Our target is a RelE/ParE family toxin from a type II toxin-antitoxin system of Verrucomicrobiaceae, or possibly one domain of it. The site is a largely helical surface with a strand alongside, mixing hydrophobic and charged side chains.

The target reads: MKVYFTDAARFESMEAHRWYLERSEKAAEGFLTCLEQATEWIAKHPATGRPLSERTRRHLMKVFPYLVIYRILQDAIWIIGVVHEKRDPHHWRHLL

We start from this 86-residue minibinder: SPFTIKTFRLIVKLAKKLAKKLLKEAVKKAGGGKMTKEEKSKLFRLYAKKAIEAINAQGVDPDDIDEEGEEEIIAIARKAVEKALQ

The two are predicted to dock like this:
Amino acid sequence: MKVYFTDAARFESMEAHRWYLERSEKAAEGFLTCLEQATEWIAKHPATGRPLSERTRRHLMKVFPYLVIYRILQDAIWIIGVVHEKRDPHHWRHLL
Amino acid sequence: SPFTIKTFRLIVKLAKKLAKKLLKEAVKKAGGGKMTKEEKSKLFRLYAKKAIEAINAQGVDPDDIDEEGEEEIIAIARKAVEKALQ
């Protein structure tokens, strides 16, 4: 399946990448690799993410404490959020 | 076309490549002089603009390189230059 990012998910992914980049280039590269692996996993196993609502699921990234929030729309996967796992859900609840 | 992880990796790759190329040019022109904080900031914005042009030339949707994309490119360039000067 094709995997796309909304503008919000792109913003969040880039912000997280910059956060790790300020700490180390190796950590930032690791974040990108794990995000890519998460998108590949979701593309192959879209129903395995924990349901958040009727159409929205979450997938916890390996290594990095980020949730990938996504929907399956018309045979494509839309990543609608990339948020730190300890962030209050109230801040991204509007995505549901 | 919608944003993908491949586009994200391409942006990162091109931003790093251009930052390294332009660092060589900036060091050569500076002649060993120390740059102020304001001069460095202007330099990174210029390099970000050139990186955006190169990324768009690879077929990346211009809407994926908005203000957030520019900040991403600047951060990557700053880190690449910082590491090269260590």

Every structure here is generated by a model, and every effect on binding is predicted from those structures, not measured. Each mutant is made from the best binder so far, the incumbent, and compared with it.

We begin in the binder's first helix. As a result of Phe8→Tyr, predicted affinity increases greatly. The ring still lies against the target's Ser13, Met14, His17, Leu32 and Leu35, and now hydrogen-bonds to the Ser13 backbone. The pose also shifts, bringing the binder's Phe44 and Arg45 onto the target's Glu25 and Leu21, so the gain may reach beyond the new hydroxyl. This mutant becomes the incumbent.

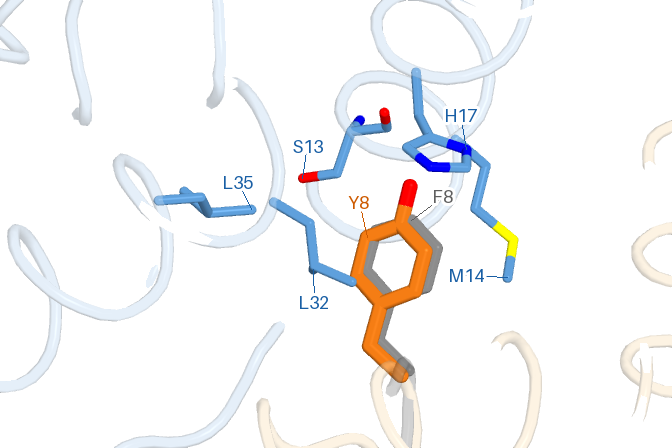
Phe8→Tyr, with the old side chain gray, the new one orange, and the target's Ser13, Met14, His17, Leu32 and Leu35 blue. Here and below, any dashes link polar atoms that lie close in one sampled model; some don't hold up in repeat predictions, and the text doesn't count them.

The Gln58→Met mutant is thought to leave the binder far less able to bind. Neither side chain, in the second helix, touches the target steadily, so the contacts do not explain this. We keep Gln58.

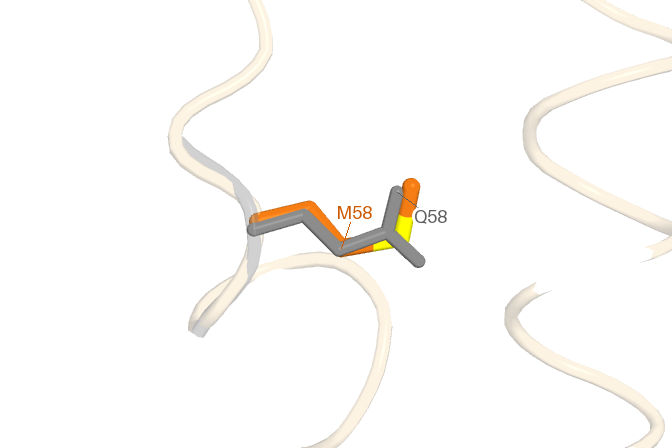
Gln58→Met, with no target residue near enough to draw.

Arg45→Leu with Asn56→Val, both in the second helix, is computed to be strongly unfavorable. Arginine hydrogen-bonds to the target's Leu21 backbone and lies along Arg23 and Ser24; leucine meets only Glu25. Val56 stays against the target's Met14, but far away the binder's Phe3 loses its backbone bond to the target's Phe5. Either substitution could be responsible, and both are dropped.

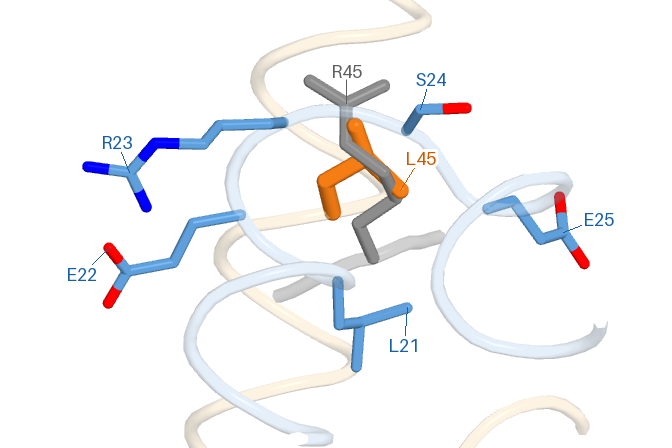
Arg45→Leu beside target residues Leu21 through Glu25.

The mutant combining Tyr8→Phe and Ala48→Met shows a gain in predicted affinity. Phe8 gives up the hydrogen bond but keeps its neighbors. In the second helix, Ala48 only grazes the target's Leu21, whereas methionine reaches it properly, plausibly burying more hydrophobic surface. The binder's Lys16 also gains a salt bridge to the target's Glu25. Both substitutions go into the new incumbent.

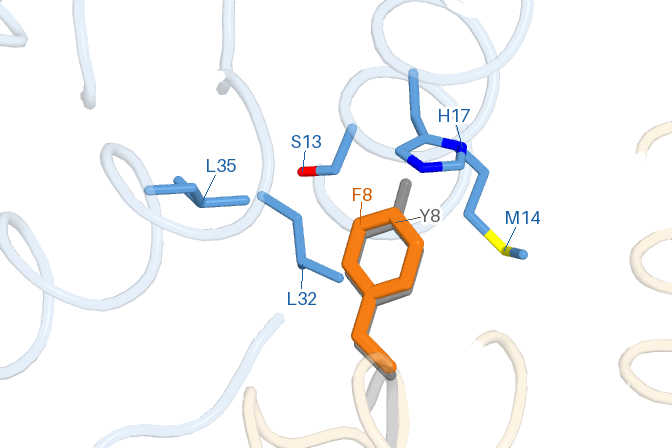
Tyr8→Phe among the target's Ser13, Met14, His17, Leu32 and Leu35.

Here Phe3→Leu with Arg9→Asn sharply lowers predicted binding. In the binder's opening loop, Leu3 keeps the backbone bond but no longer reaches the target's Met14. Arg9 forms salt bridges with the target's Glu29 and Glu36 and also engages Leu32 and Thr33; the short, neutral asparagine manages just a hydrogen bond to Glu36. Both losses could matter, and the incumbent stands.

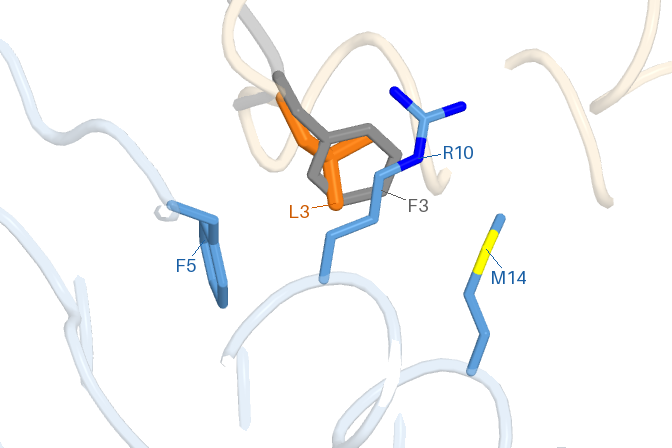
Phe3→Leu near the target's Phe5, Arg10 and Met14.

With Lys49→Ile and Asn56→Asp, modelled affinity holds. Lys49 pairs with the target's Glu22 but sits close to the like-charged Arg18. Isoleucine removes attraction and repulsion alike, and adds contact with Leu21. Asp56 turns hydrogen bonding with the target's Arg10 into a salt bridge. These trades may cancel, and neither is kept.

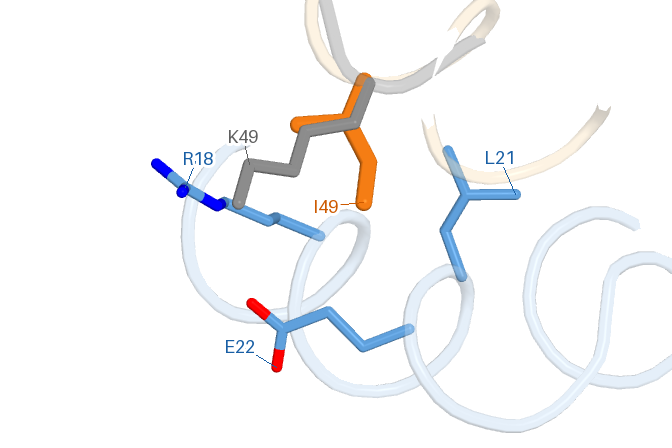
Lys49→Ile beside the target's Arg18, Leu21 and Glu22.

The Phe8→Met mutant is expected to bind about as well as the incumbent. Methionine covers the same target patch except for Leu35, suggesting that hydrophobic bulk matters more here than a ring. Phe8 stays.

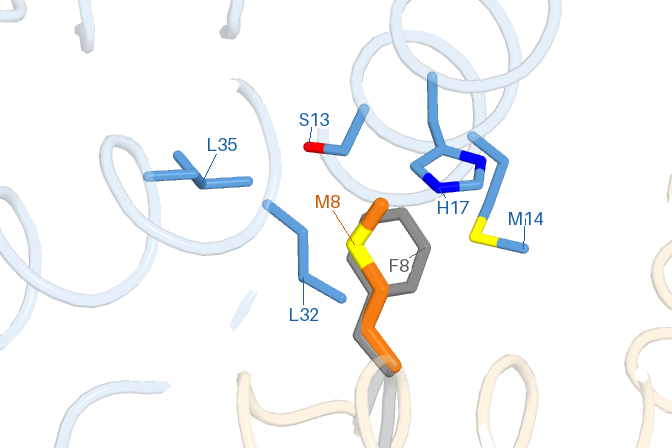
Phe8→Met among the target's Ser13, Met14, His17, Leu32 and Leu35.

Met48→Phe with Lys49→Val has essentially no predicted effect. Phe48 still covers the target's Leu21 and extends to Glu25, while Val49 loses the Glu22 salt bridge and rests against Arg18 and Leu21. This patch seems to accept several hydrophobic shapes. The incumbent is unchanged.

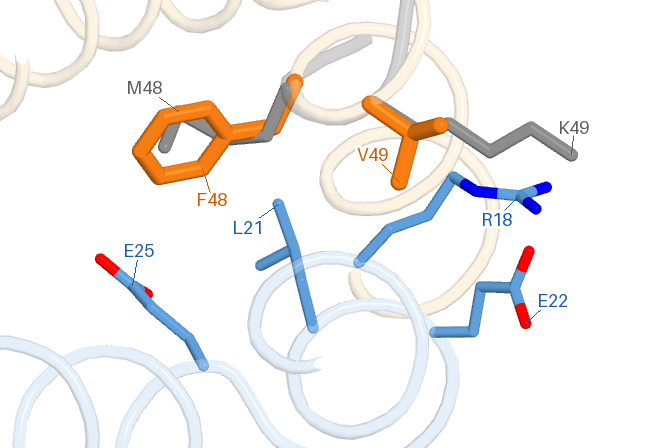
Met48→Phe and Lys49→Val with the target's Arg18, Leu21, Glu22 and Glu25.

Mutant Asn56→Met gives no real change in computed affinity. Hydrogen bonding to the target's Arg10 gives way to nonpolar contact with it, and contact with Met14 persists. Arginine's long aliphatic stem may make either arrangement workable. We stay with asparagine.

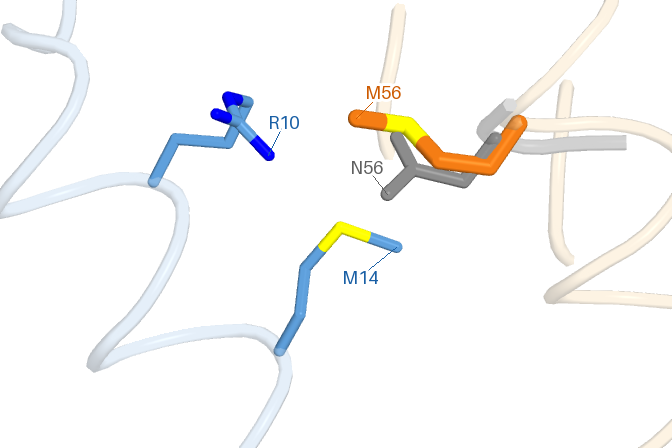
Asn56→Met next to the target's Arg10 and Met14.

Here Phe3→Trp with Lys16→Met lowers predicted binding. Tryptophan preserves the contacts of Phe3. Lys16, in the first helix, bridges to the target's Glu25 and Glu29, while methionine merely brushes Glu25. The lost charge is the likelier cause, though the larger ring could contribute. Neither is carried forward.

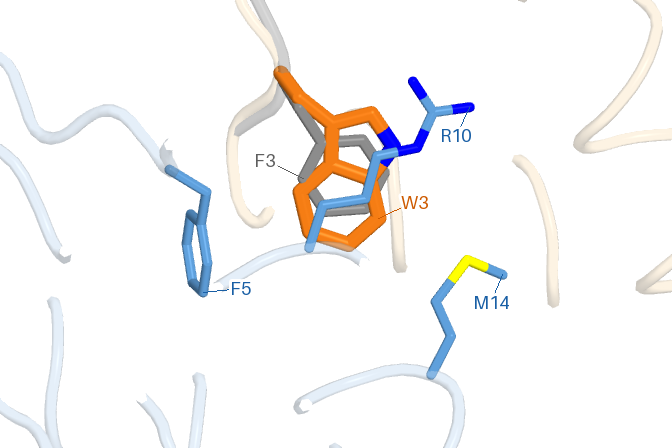
Phe3→Trp near the target's Phe5, Arg10 and Met14.

As a result of Thr4→Ile and Lys16→Tyr, predicted affinity decreases. The binder's loop residue 4 lies against the target's Tyr4 either way, but Tyr16 finds no lasting partner. Suspicion again falls on removing a positive charge beside the target's glutamates, although Lys16 is not changed alone. The incumbent remains.

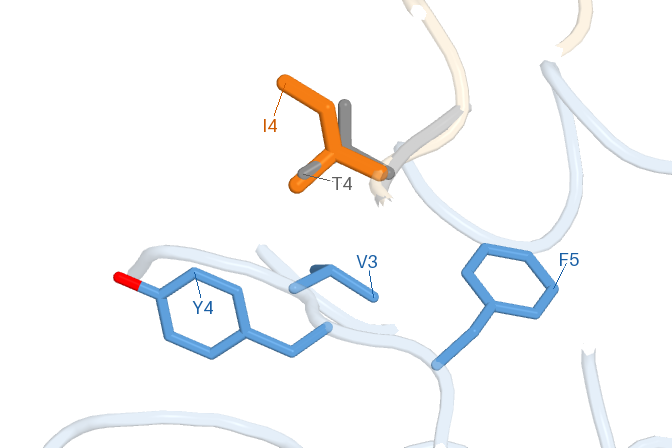
Thr4→Ile alongside the target's Val3, Tyr4 and Phe5.

The mutant with Ile5→Leu and Lys49→Arg is thought to be just as able to bind. At the start of the first helix, Leu5 trades the target's Leu35 for Phe5 and Thr39 while staying against Glu36. Arg49 lies along the target's Arg18, Leu21 and Glu22 without a salt bridge. Both swaps preserve chemical character, perhaps why little changes, and neither is adopted.

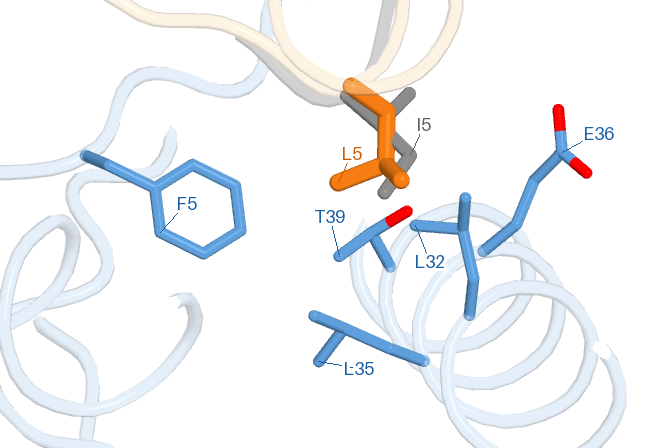
Ile5→Leu with the target's Phe5, Leu32, Leu35, Glu36 and Thr39.

Asn56→Tyr is predicted to be about neutral. Tyrosine hydrogen-bonds to the target's Arg10 and leans on both Arg10 and Met14. Even a large ring seems to fit here, but it offers no advantage, so Asn56 stays.

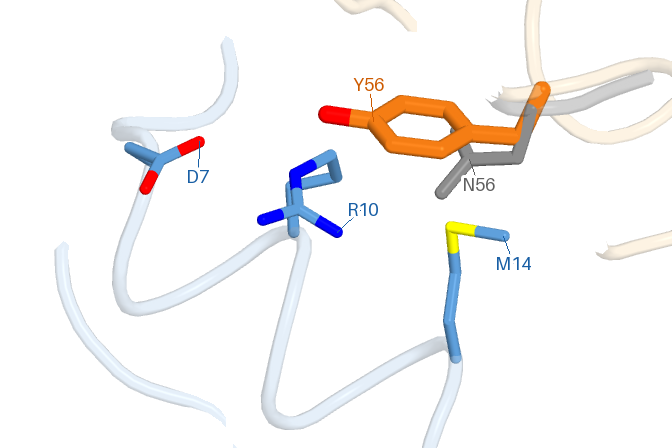
Asn56→Tyr near the target's Asp7, Arg10 and Met14.

Mutant Glu53→Ala leaves modelled affinity much the same. This second-helix glutamate only skims the target's Arg18, and alanine makes no steady contact, so there is apparently little to lose. We keep the incumbent.

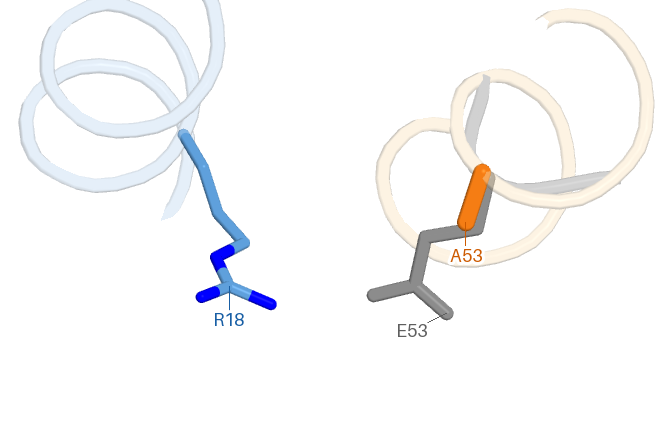
Glu53→Ala and the target's Arg18.

Here Phe3→Tyr with Ile5→Glu greatly lowers predicted binding. Tyr3 retains the backbone bond but loses the target's Met14. Glu5 loses the target's Leu35 and puts a negative charge against Glu36, which is likely to be costly. The binder's Ile11 also leaves the target's Met14. We cannot divide the blame, and both substitutions are discarded.

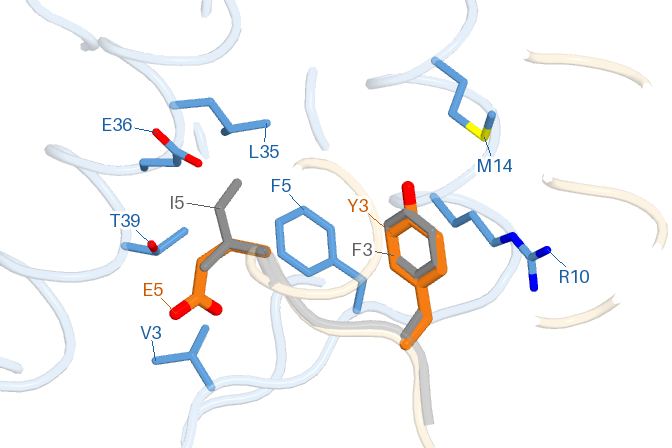
Phe3→Tyr and Ile5→Glu with the target's Val3, Phe5, Arg10, Met14, Leu35, Glu36 and Thr39.

With Phe44→Tyr, predicted affinity holds. The ring, in the second helix, still rests on the target's Glu25 and adds a hydrogen bond to it, but the binder's Lys16 loses its salt bridge to that same glutamate. One interaction may simply replace the other, and Phe44 stays.

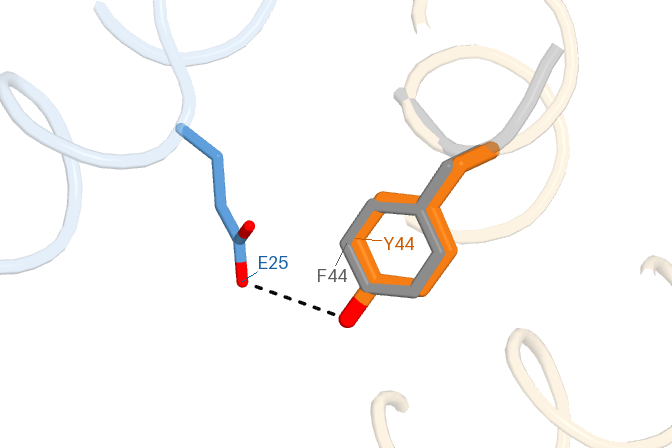
Phe44→Tyr beside the target's Glu25.

The best design overall is therefore the one reached through Tyr8→Phe and Ala48→Met: SPFTIKTFRLIVKLAKKLAKKLLKEAVKKAGGGKMTKEEKSKLFRLYMKKAIEAINAQGVDPDDIDEEGEEEIIAIARKAVEKALQ

It has a confidently modelled interface and is predicted to bind far better than the start. Since position 8 has returned to phenylalanine, Ala48→Met is the only difference between them, so the tyrosine is not needed for that gain. The starting model meets the target with its first and third helices; this one uses the first and second.

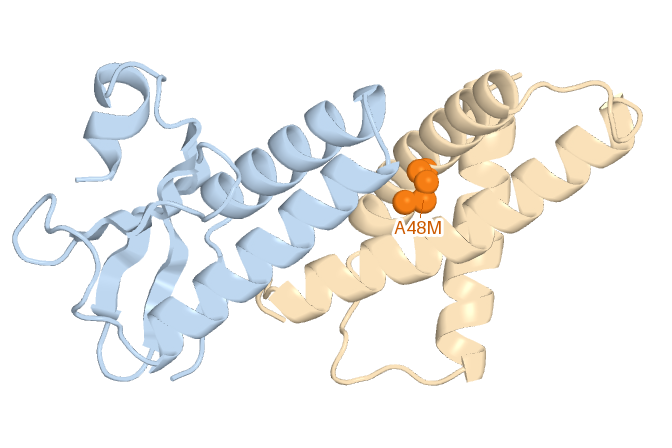
The final complex, with the target pale blue, the binder pale orange, and Met48, the side chain that differs from the start, as orange spheres.

So what does this target want? The predictions favor a bulky, largely hydrophobic side chain at binder position 8, over the target's Met14, His17, Leu32 and Leu35, and another at 48, where methionine or phenylalanine covers the target's Leu21. They favor a binder loop that pairs its backbone with the target's Phe5, with phenylalanine at 3 reaching the target's Met14, and isoleucine or leucine at 5.

Around that core, they favor the binder's Arg9 and Lys16 facing the target's acidic Glu25, Glu29 and Glu36, and the binder's Arg45 bonding to the target's Leu21 backbone, though the evidence for these and for position 3 comes from paired substitutions. Binder position 44 accepts phenylalanine or tyrosine, and 49, 53 and 56 look fairly permissive, with the caveat that Val56 appears only in a mutant predicted to be much weaker.

The predictions argue against removing the positive charges at 9, 16 and 45, placing an acid beside the target's Glu36, or assuming that a residue off the interface, such as the binder's Gln58, is free to change.